Client: The target is a STAS domain-containing protein: MSQHPYTIEVDQVIKTVHMAVNGVFSQEEYDSFVKDYIAKTSSIQASNFTLRVDCTQMALLGPGEVEKLKGSFARYKETGFAKIIFVISLQQTIIKMQLGRVAREAGLNNVDIVVQ
The starting binder is a nanobody, numbered sequentially along its chain: AVQLQASGGGFVQPGGSLRLSCAASGFTSDDYLIGWFRQAPGKEREFVSYIYWGDGVTYYEDSVKGRFTISRDNSKNTVYLQMNSLRAEDTATYYCAAAEIYRRLPRRGLYWGQGTQVTVSS

Predicted complex (target, then binder):
Amino acid sequence: MSQHPYTIEVDQVIKTVHMAVNGVFSQEEYDSFVKDYIAKTSSIQASNFTLRVDCTQMALLGPGEVEKLKGSFARYKETGFAKIIFVISLQQTIIKMQLGRVAREAGLNNVDIVVQ
Amino acid sequence: AVQLQASGGGFVQPGGSLRLSCAASGFTSDDYLIGWFRQAPGKEREFVSYIYWGDGVTYYEDSVKGRFTISRDNSKNTVYLQMNSLRAEDTATYYCAAAEIYRRLPRRGLYWGQGTQVTVSS
């Protein structure tokens, strides 16, 4: 069972979309992620849901990957989650800054970045 | 092993300028970022700016944007932080740091250089 670059799981009971990001996406993996995200979020009333993104296995991003991240965050804003939580490790100081800056640039106002 | 040597700190009046240098060695590829953090007494270390070593793309913390410029000189394996329009709140120990991109940081975190003191006072 190979490590998948991401997971997206909708939990209707606790009204949470659980997402994990592993490493860094190739273009093909990014396209798959976007397709899967749209498919899974189109069936929920997102205003009742929290998006929880486990970033603890995320690689430090290069410039092109940061631009793709901005696209994803714009998509999260359009989806309209009640709350968005990014989970990082204590050692991910630059990823914390990247996430916070991209969230601000995309206009996400309901975001918490938490250390686990 | 990556090693970083920061220099160029000093005493300067408000409105003045300083240039910090970070000499780097031990890079195994172009897939690094190099940046500056600063720490004032009694405060947490905070991000200032970074530059991607390979293609020169830069990022700045909002409070320094427009006043500070980060650049690189690949022929000298050195990153510079040009600090203009300095203010008293810029007073801190400045640390140069590097990290490998496309890799998870939790294994070792950042590579840190020694600090260099910047003091902005009348």
């Amino acid at each position: 069972m190979s490590q998948h670059p991401y997971t997206i799981e909708v939990d209707q009971v606790i009204k949470t979309v659980h997402m994990a990001v592993n490493g860094v996406f190739s273009q093909e993996e990014y396209d798959s992620f976007v397709k899967d995200y749209i498919a899974k979020t189109s069936s929920i009333q997102a205003s009742n849901f929290t998006l929880r993104v486990d970033c603890t296995q995320m690689a430090l991003l290069g410039p092109g990957e940061v631009e793709k991240l901005k696209g994803s965050f714009a998509r999260y804003k359009e989806t309209g989650f009640a709350k968005i939580i990014f989970v990082i490790s204590l050692q991910q100081t630059i990823i914390k800054m990247q996430l916070g800056r991209v969230a601000r640039e995309a206009g996400l106002n309901n975001v918490d970045i938490v250390v686990q | 092993a990556v090693q970083l040597q920061a220099s160029g700190g000093g005493f300067v009046q408000p409105g003045g300028s300083l240039r910090l240098s970070c000499a780097a060695s031990g890079f195994t590829s172009d897939d690094y970022l190099i940046g500056w953090f600063r720490q004032a007494p009694g405060k947490e270390r905070e991000f200032v700016s970074y530059i991607y070593w390979g293609d020169g793309v830069t990022y700045y913390e909002d409070s320094v944007k427009g006043r500070f410029t980060i650049s690189r000189d690949n022929s000298k394996n050195t990153v510079y932080l040009q600090m203009n329009s300095l203010r008293a709140e810029d007073t801190a120990t400045y640390y140069c740091a590097a990290a490998e991109i496309y890799r998870r940081l939790p294994r070792r975190g950042l590579y840190w250089g020694q600090g260099t003191q910047v003091t902005v006072s009348s």

Consultant: Every structure and effect here is a computed prediction, unconfirmed by experiment.

Client: What do Y102A and R104G do in the binder's CDR3?

Consultant: They are predicted to weaken binding sharply. Tyr102 originally lies against target Val24, Gly62 and Glu65 and pairs backbones with Leu60, while Arg104 hydrogen-bonds to target Gln57. Removing both side chains probably strips the loop of support, but the variant cannot be placed reliably.

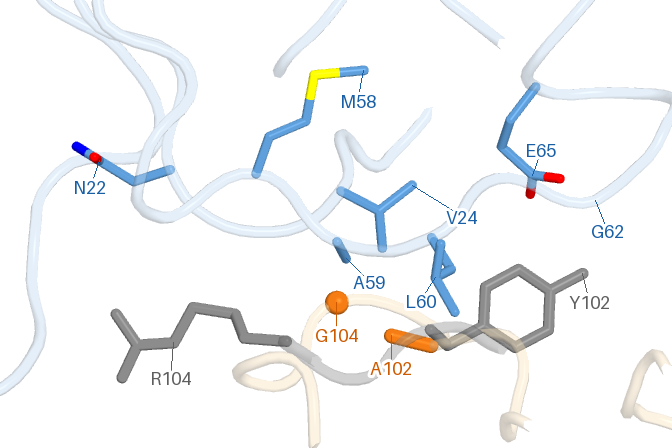
Y102A and R104G near target Val24, Leu60 and Glu65, with old side chains gray, new ones orange and target residues blue. In every panel, a dashed line is a polar contact in that particular model; the text follows the consensus of the predictions, so the two can differ.

Client: What about Y52M, in CDR2?

Consultant: Predicted binding is far weaker. Tyr52 covers target Leu61, Gly62 and Pro63, hydrogen-bonding to Gln98 and the Leu61 backbone. Methionine lacks both ring and hydroxyl, and its contacts are uncertain.

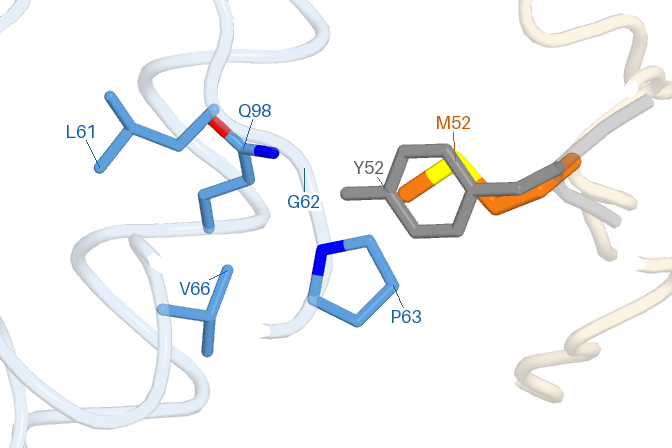
Y52M beside target Leu61, Pro63 and Gln98.

Client: And Y52R?

Consultant: This too is predicted to weaken binding greatly, leaving no trustworthy pose. Arginine can donate hydrogen bonds, but its flexible, charged chain seems a poor substitute for the ring.

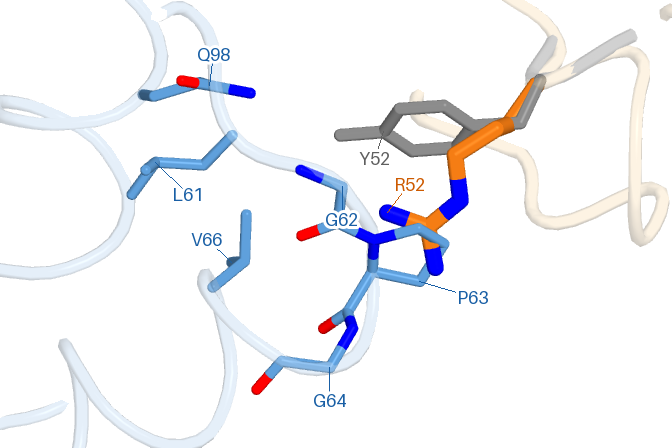
Y52R laid onto the earlier design's pose, near target Leu61, Pro63 and Gln98.

Client: How does Y52F fare with I101L and R104P?

Consultant: Modelled binding weakens severely. Phenylalanine lacks Tyr52's hydrogen-bonding hydroxyl, while the other edits alter residues touching target Leu60 and Gln57. The new arrangement is unclear, and no single edit can be blamed.

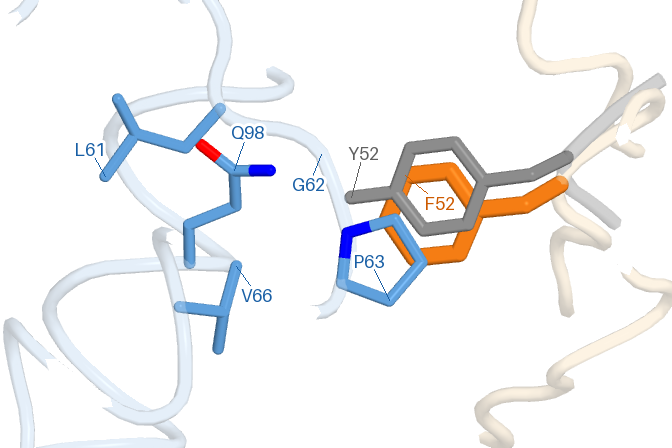
Y52F near target Leu61, Pro63 and Gln98.

Client: What about D55S in CDR2 with A99T in CDR3?

Consultant: The pair is predicted to weaken binding greatly. Asp55 only grazes target Pro63, and Ala99 target Leu60. Such light contacts do not explain the loss, and the variant has no dependable pose.

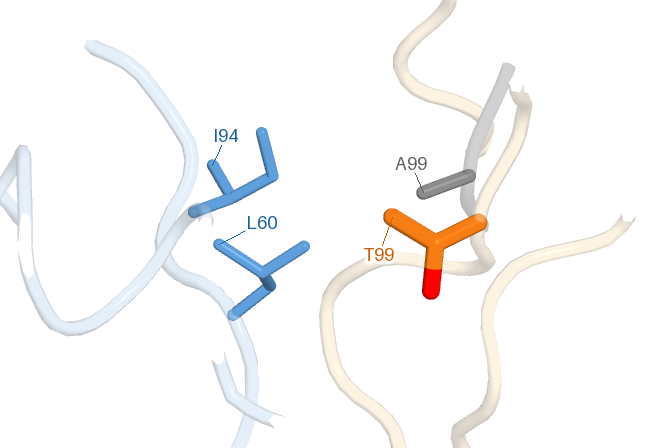
A99T near target Leu60 and Ile94.

Client: What follows from Y59Q in CDR2 and R108N in CDR3?

Consultant: This step is predicted to strengthen binding and becomes the running best. Tyr59 rests against target Arg101; Gln59 keeps that contact, adds a hydrogen bond to it and reaches target Met97. An amide suits arginine's donor groups, though the credit cannot be separated from position 108, which has no persistent contact before or after.

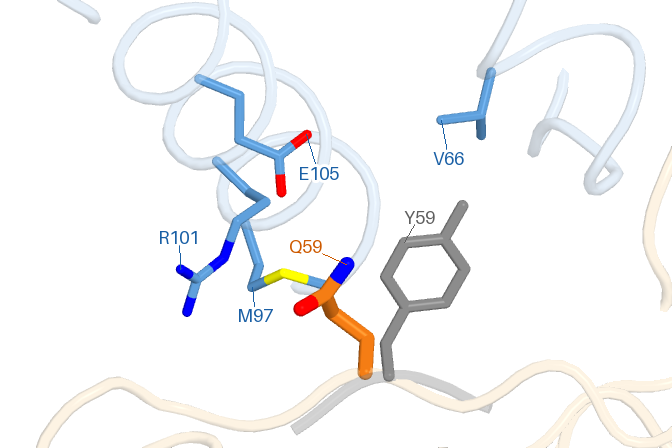
Y59Q beside target Met97 and Arg101.

Client: On that design, what do D55Y, V57L and L110F do?

Consultant: They weaken predicted binding. Tyr55 meets target Pro63 more fully than aspartate does, Leu57 stays on that proline, and Phe110 stays on target Ile94. However, Tyr52 loses its packing against target Leu61, so the added bulk may disturb the fit.

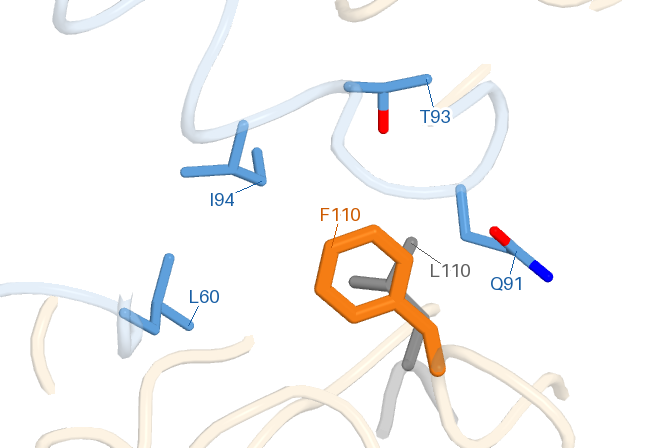
L110F near target Thr93 and Ile94.

Client: And L105G, in CDR3?

Consultant: It is predicted to strengthen binding and is carried forward. Leucine's contact with target Gln92 gives way to a backbone hydrogen bond with target Met58. Pro106's backbone also bonds to target Ser89, although Ile101 loses its packing on target Leu60. Glycine's flexibility plausibly lets the loop settle along the target strand.

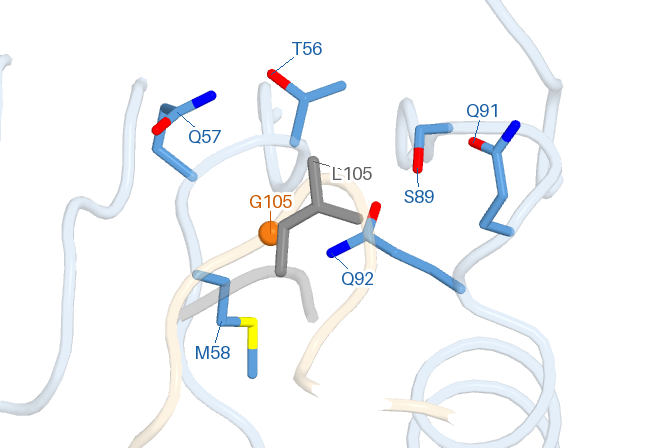
L105G near target Met58, Ser89 and Gln92.

Client: What about E100L, I101V and R107D in the same loop?

Consultant: Predicted binding strengthens, and all three join the running best. The contacts hardly change: positions 100 and 101 still skim target Leu60, and 107 still meets target Gln91. They leave the gain unexplained.

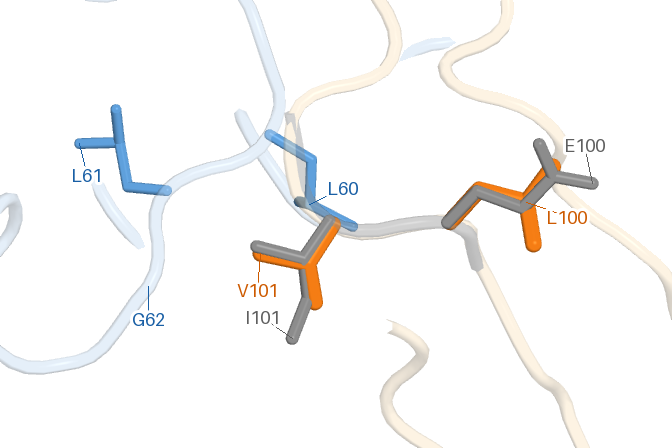
I101V and E100L near target Leu60, Leu61 and Gly62.

Client: How do Q59Y, L100R and V101I compare?

Consultant: Together they are predicted to weaken binding markedly. Tyr59 touches target Met97 as well as Arg101, but that arginine loses its hydrogen bond to binder Tyr60 and its salt bridge to binder Asp62. Those losses may matter, though positions 100 and 101, still peripheral, could contribute.

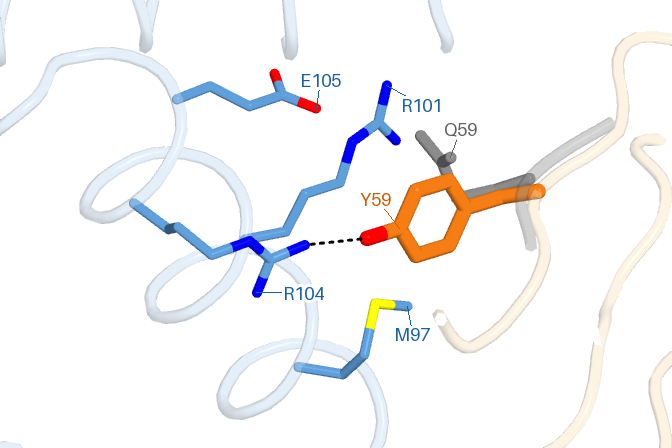
Q59Y beside target Met97 and Arg101.

Client: What happens with Y102G and G105L?

Consultant: Binding is expected to weaken greatly. Gly102 keeps the backbone bond to target Leu60 but gives up the ring's contacts with target Val24 and Glu65. Leu105 trades the bond to target Met58 for packing against Gln91 and Gln92.

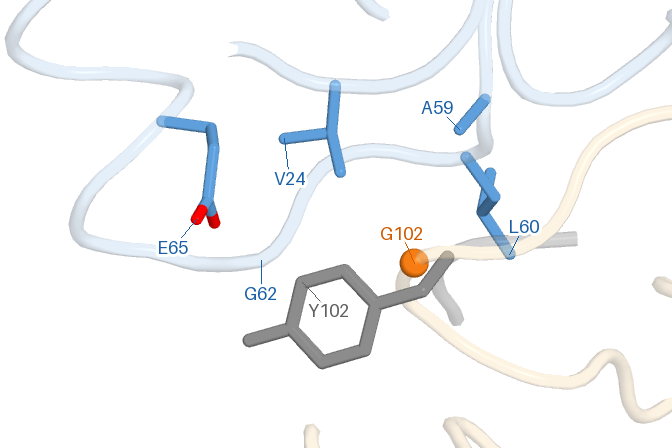
Y102G near target Val24, Leu60 and Glu65.

Client: And Y102A alone?

Consultant: That suffices to weaken predicted binding sharply. Alanine only brushes target Val24, Ala59 and Leu60, and binder Arg103 and Gly105 lose their backbone bonds to the target strand. The tyrosine therefore seems to hold the neighbouring loop in register.

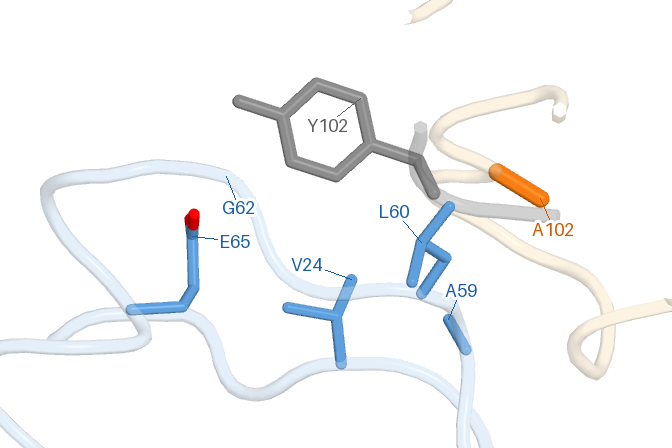
Y102A near target Val24, Ala59 and Leu60.

Client: What about Q59Y and V101I with R104P?

Consultant: This step is predicted to weaken binding. Binder Arg104 sits against target Gly23, which proline scarcely reaches, and position 101 remains marginal. Binder Tyr60 and Asp62 again lose their bonds to target Arg101, suggesting that Tyr59 interferes there, although no variant isolates it.

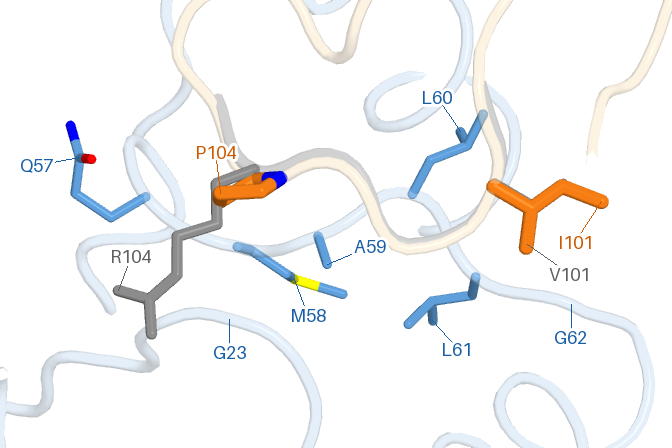
R104P and V101I near target Gly23, Gln57 and Leu60.

Client: What does L33V do in CDR1?

Consultant: Predicted binding is essentially unchanged, so Leu33 stays. The shorter valine keeps target Ile94 but loses Leu60. New contacts from Tyr50 to target Ile94 and a Tyr102 hydrogen bond to target Glu65 may compensate.

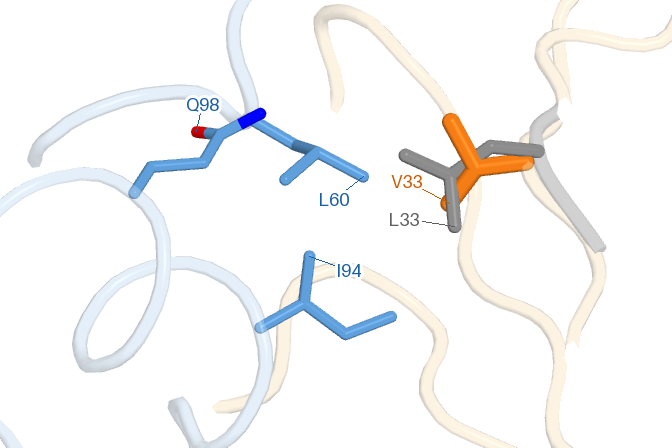
L33V near target Leu60 and Ile94.

Client: And Q59D, L100K and V101N?

Consultant: They are predicted to weaken binding substantially. Asp59 forms a salt bridge with target Arg101, but binder Asp62 loses its own. Lys100 and Asn101 make no lasting contact, the binder shifts, and Leu33 comes off target Leu60. Polar side chains may be unsuitable beside that hydrophobic residue.

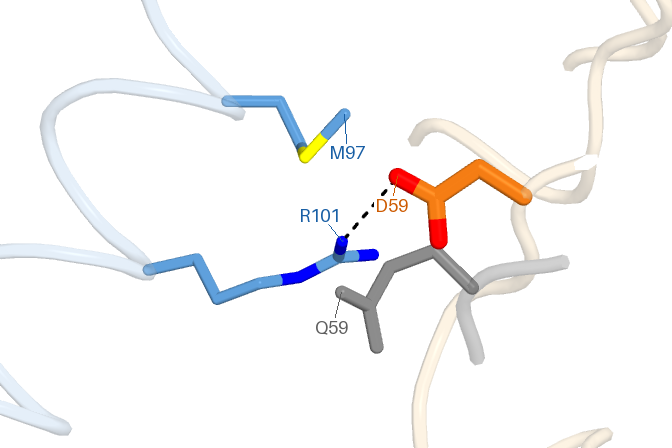
Q59D beside target Met97 and Arg101.

Client: How about L33I, P106F and N108Y?

Consultant: Modelled binding is much weaker. Ile33 retains leucine's contacts, and position 106 still touches only lightly. In the running best, Asn108 hydrogen-bonds to target Gln92 and the Met58 backbone; tyrosine offers only packing there, a plausible cost.

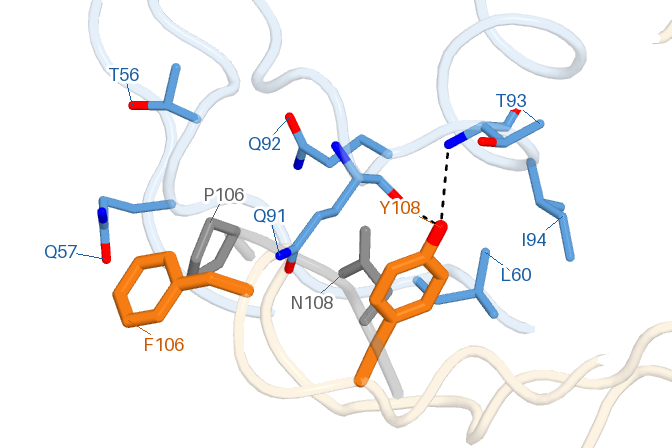
N108Y and P106F near target Thr56, Leu60, Gln91 and Gln92.

Client: What comes of R103E with P106Y?

Consultant: A large weakening of binding is predicted. Glu103 preserves the backbone bond to target Leu60. Tyr106 presses against target Gln91 and Gln92, which proline only grazes, while Gly105 and Asn108 lose their bonds to target Met58. The larger ring may pull the loop off the strand, though the charge reversal could also matter.

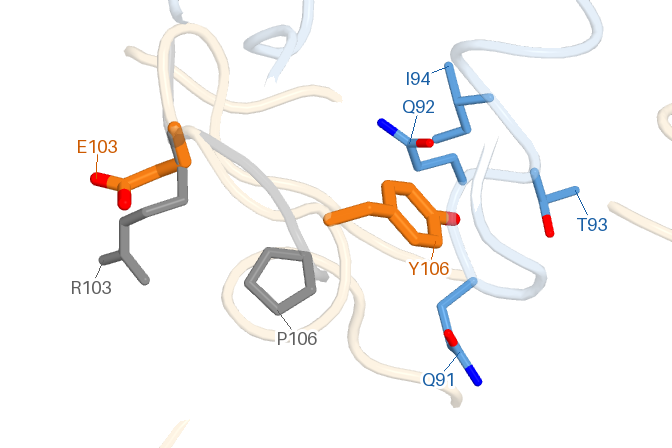
P106Y and R103E, with the old binder laid onto the new pose, near target Gln91 and Gln92.

Client: And Y52Q with G105H?

Consultant: These are predicted to weaken binding severely, with no reliable placement. Glutamine removes the ring covering target Leu61 to Pro63, and histidine adds bulk where Gly105 bonds to target Met58. Either could be responsible.

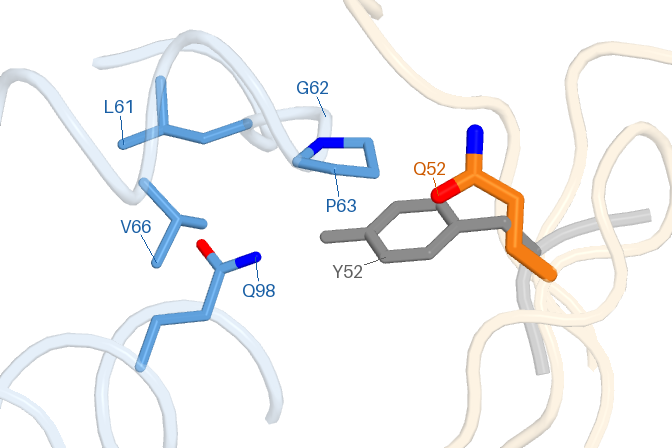
Y52Q near target Leu61, Pro63 and Gln98.

Client: Which design comes out best overall?

Consultant: The one carrying Y59Q, E100L, I101V, L105G, R107D and R108N, predicted to bind far more strongly than the start: AVQLQASGGGFVQPGGSLRLSCAASGFTSDDYLIGWFRQAPGKEREFVSYIYWGDGVTQYEDSVKGRFTISRDNSKNTVYLQMNSLRAEDTATYYCAAALVYRRGPDNGLYWGQGTQVTVSS

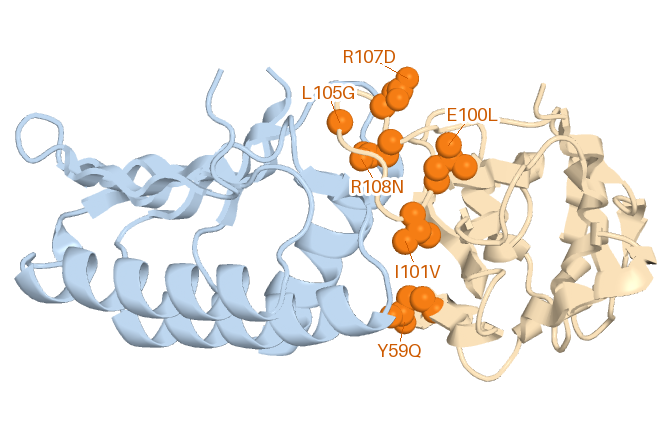
The final complex, with the target pale blue, the binder pale orange and side chains that differ from the start as orange spheres.

Client: So what does this target want from a binder?

Consultant: The predictions favor a CDR3 whose backbone pairs with the target strand at Met58 and Leu60, supported by tyrosine at 102, glycine at 105 and a small hydrogen-bonding amide at 108. In CDR2, they favor tyrosine at 52 against target Leu61 to Pro63 and Gln98, and glutamine at 59, where binder Tyr60 and Asp62 also engage target Arg101. Hydrophobic binder residues Leu33, Phe37 and Leu110 surround target Ile94, with valine tolerated at 33.

They argue against replacing binder Tyr52 or Tyr102, or putting a large side chain at 105. Less certainly, since those edits come in groups, they disfavor extra bulk at 55, 57, 106, 108 and 110, proline at 104 and positive charge at 100.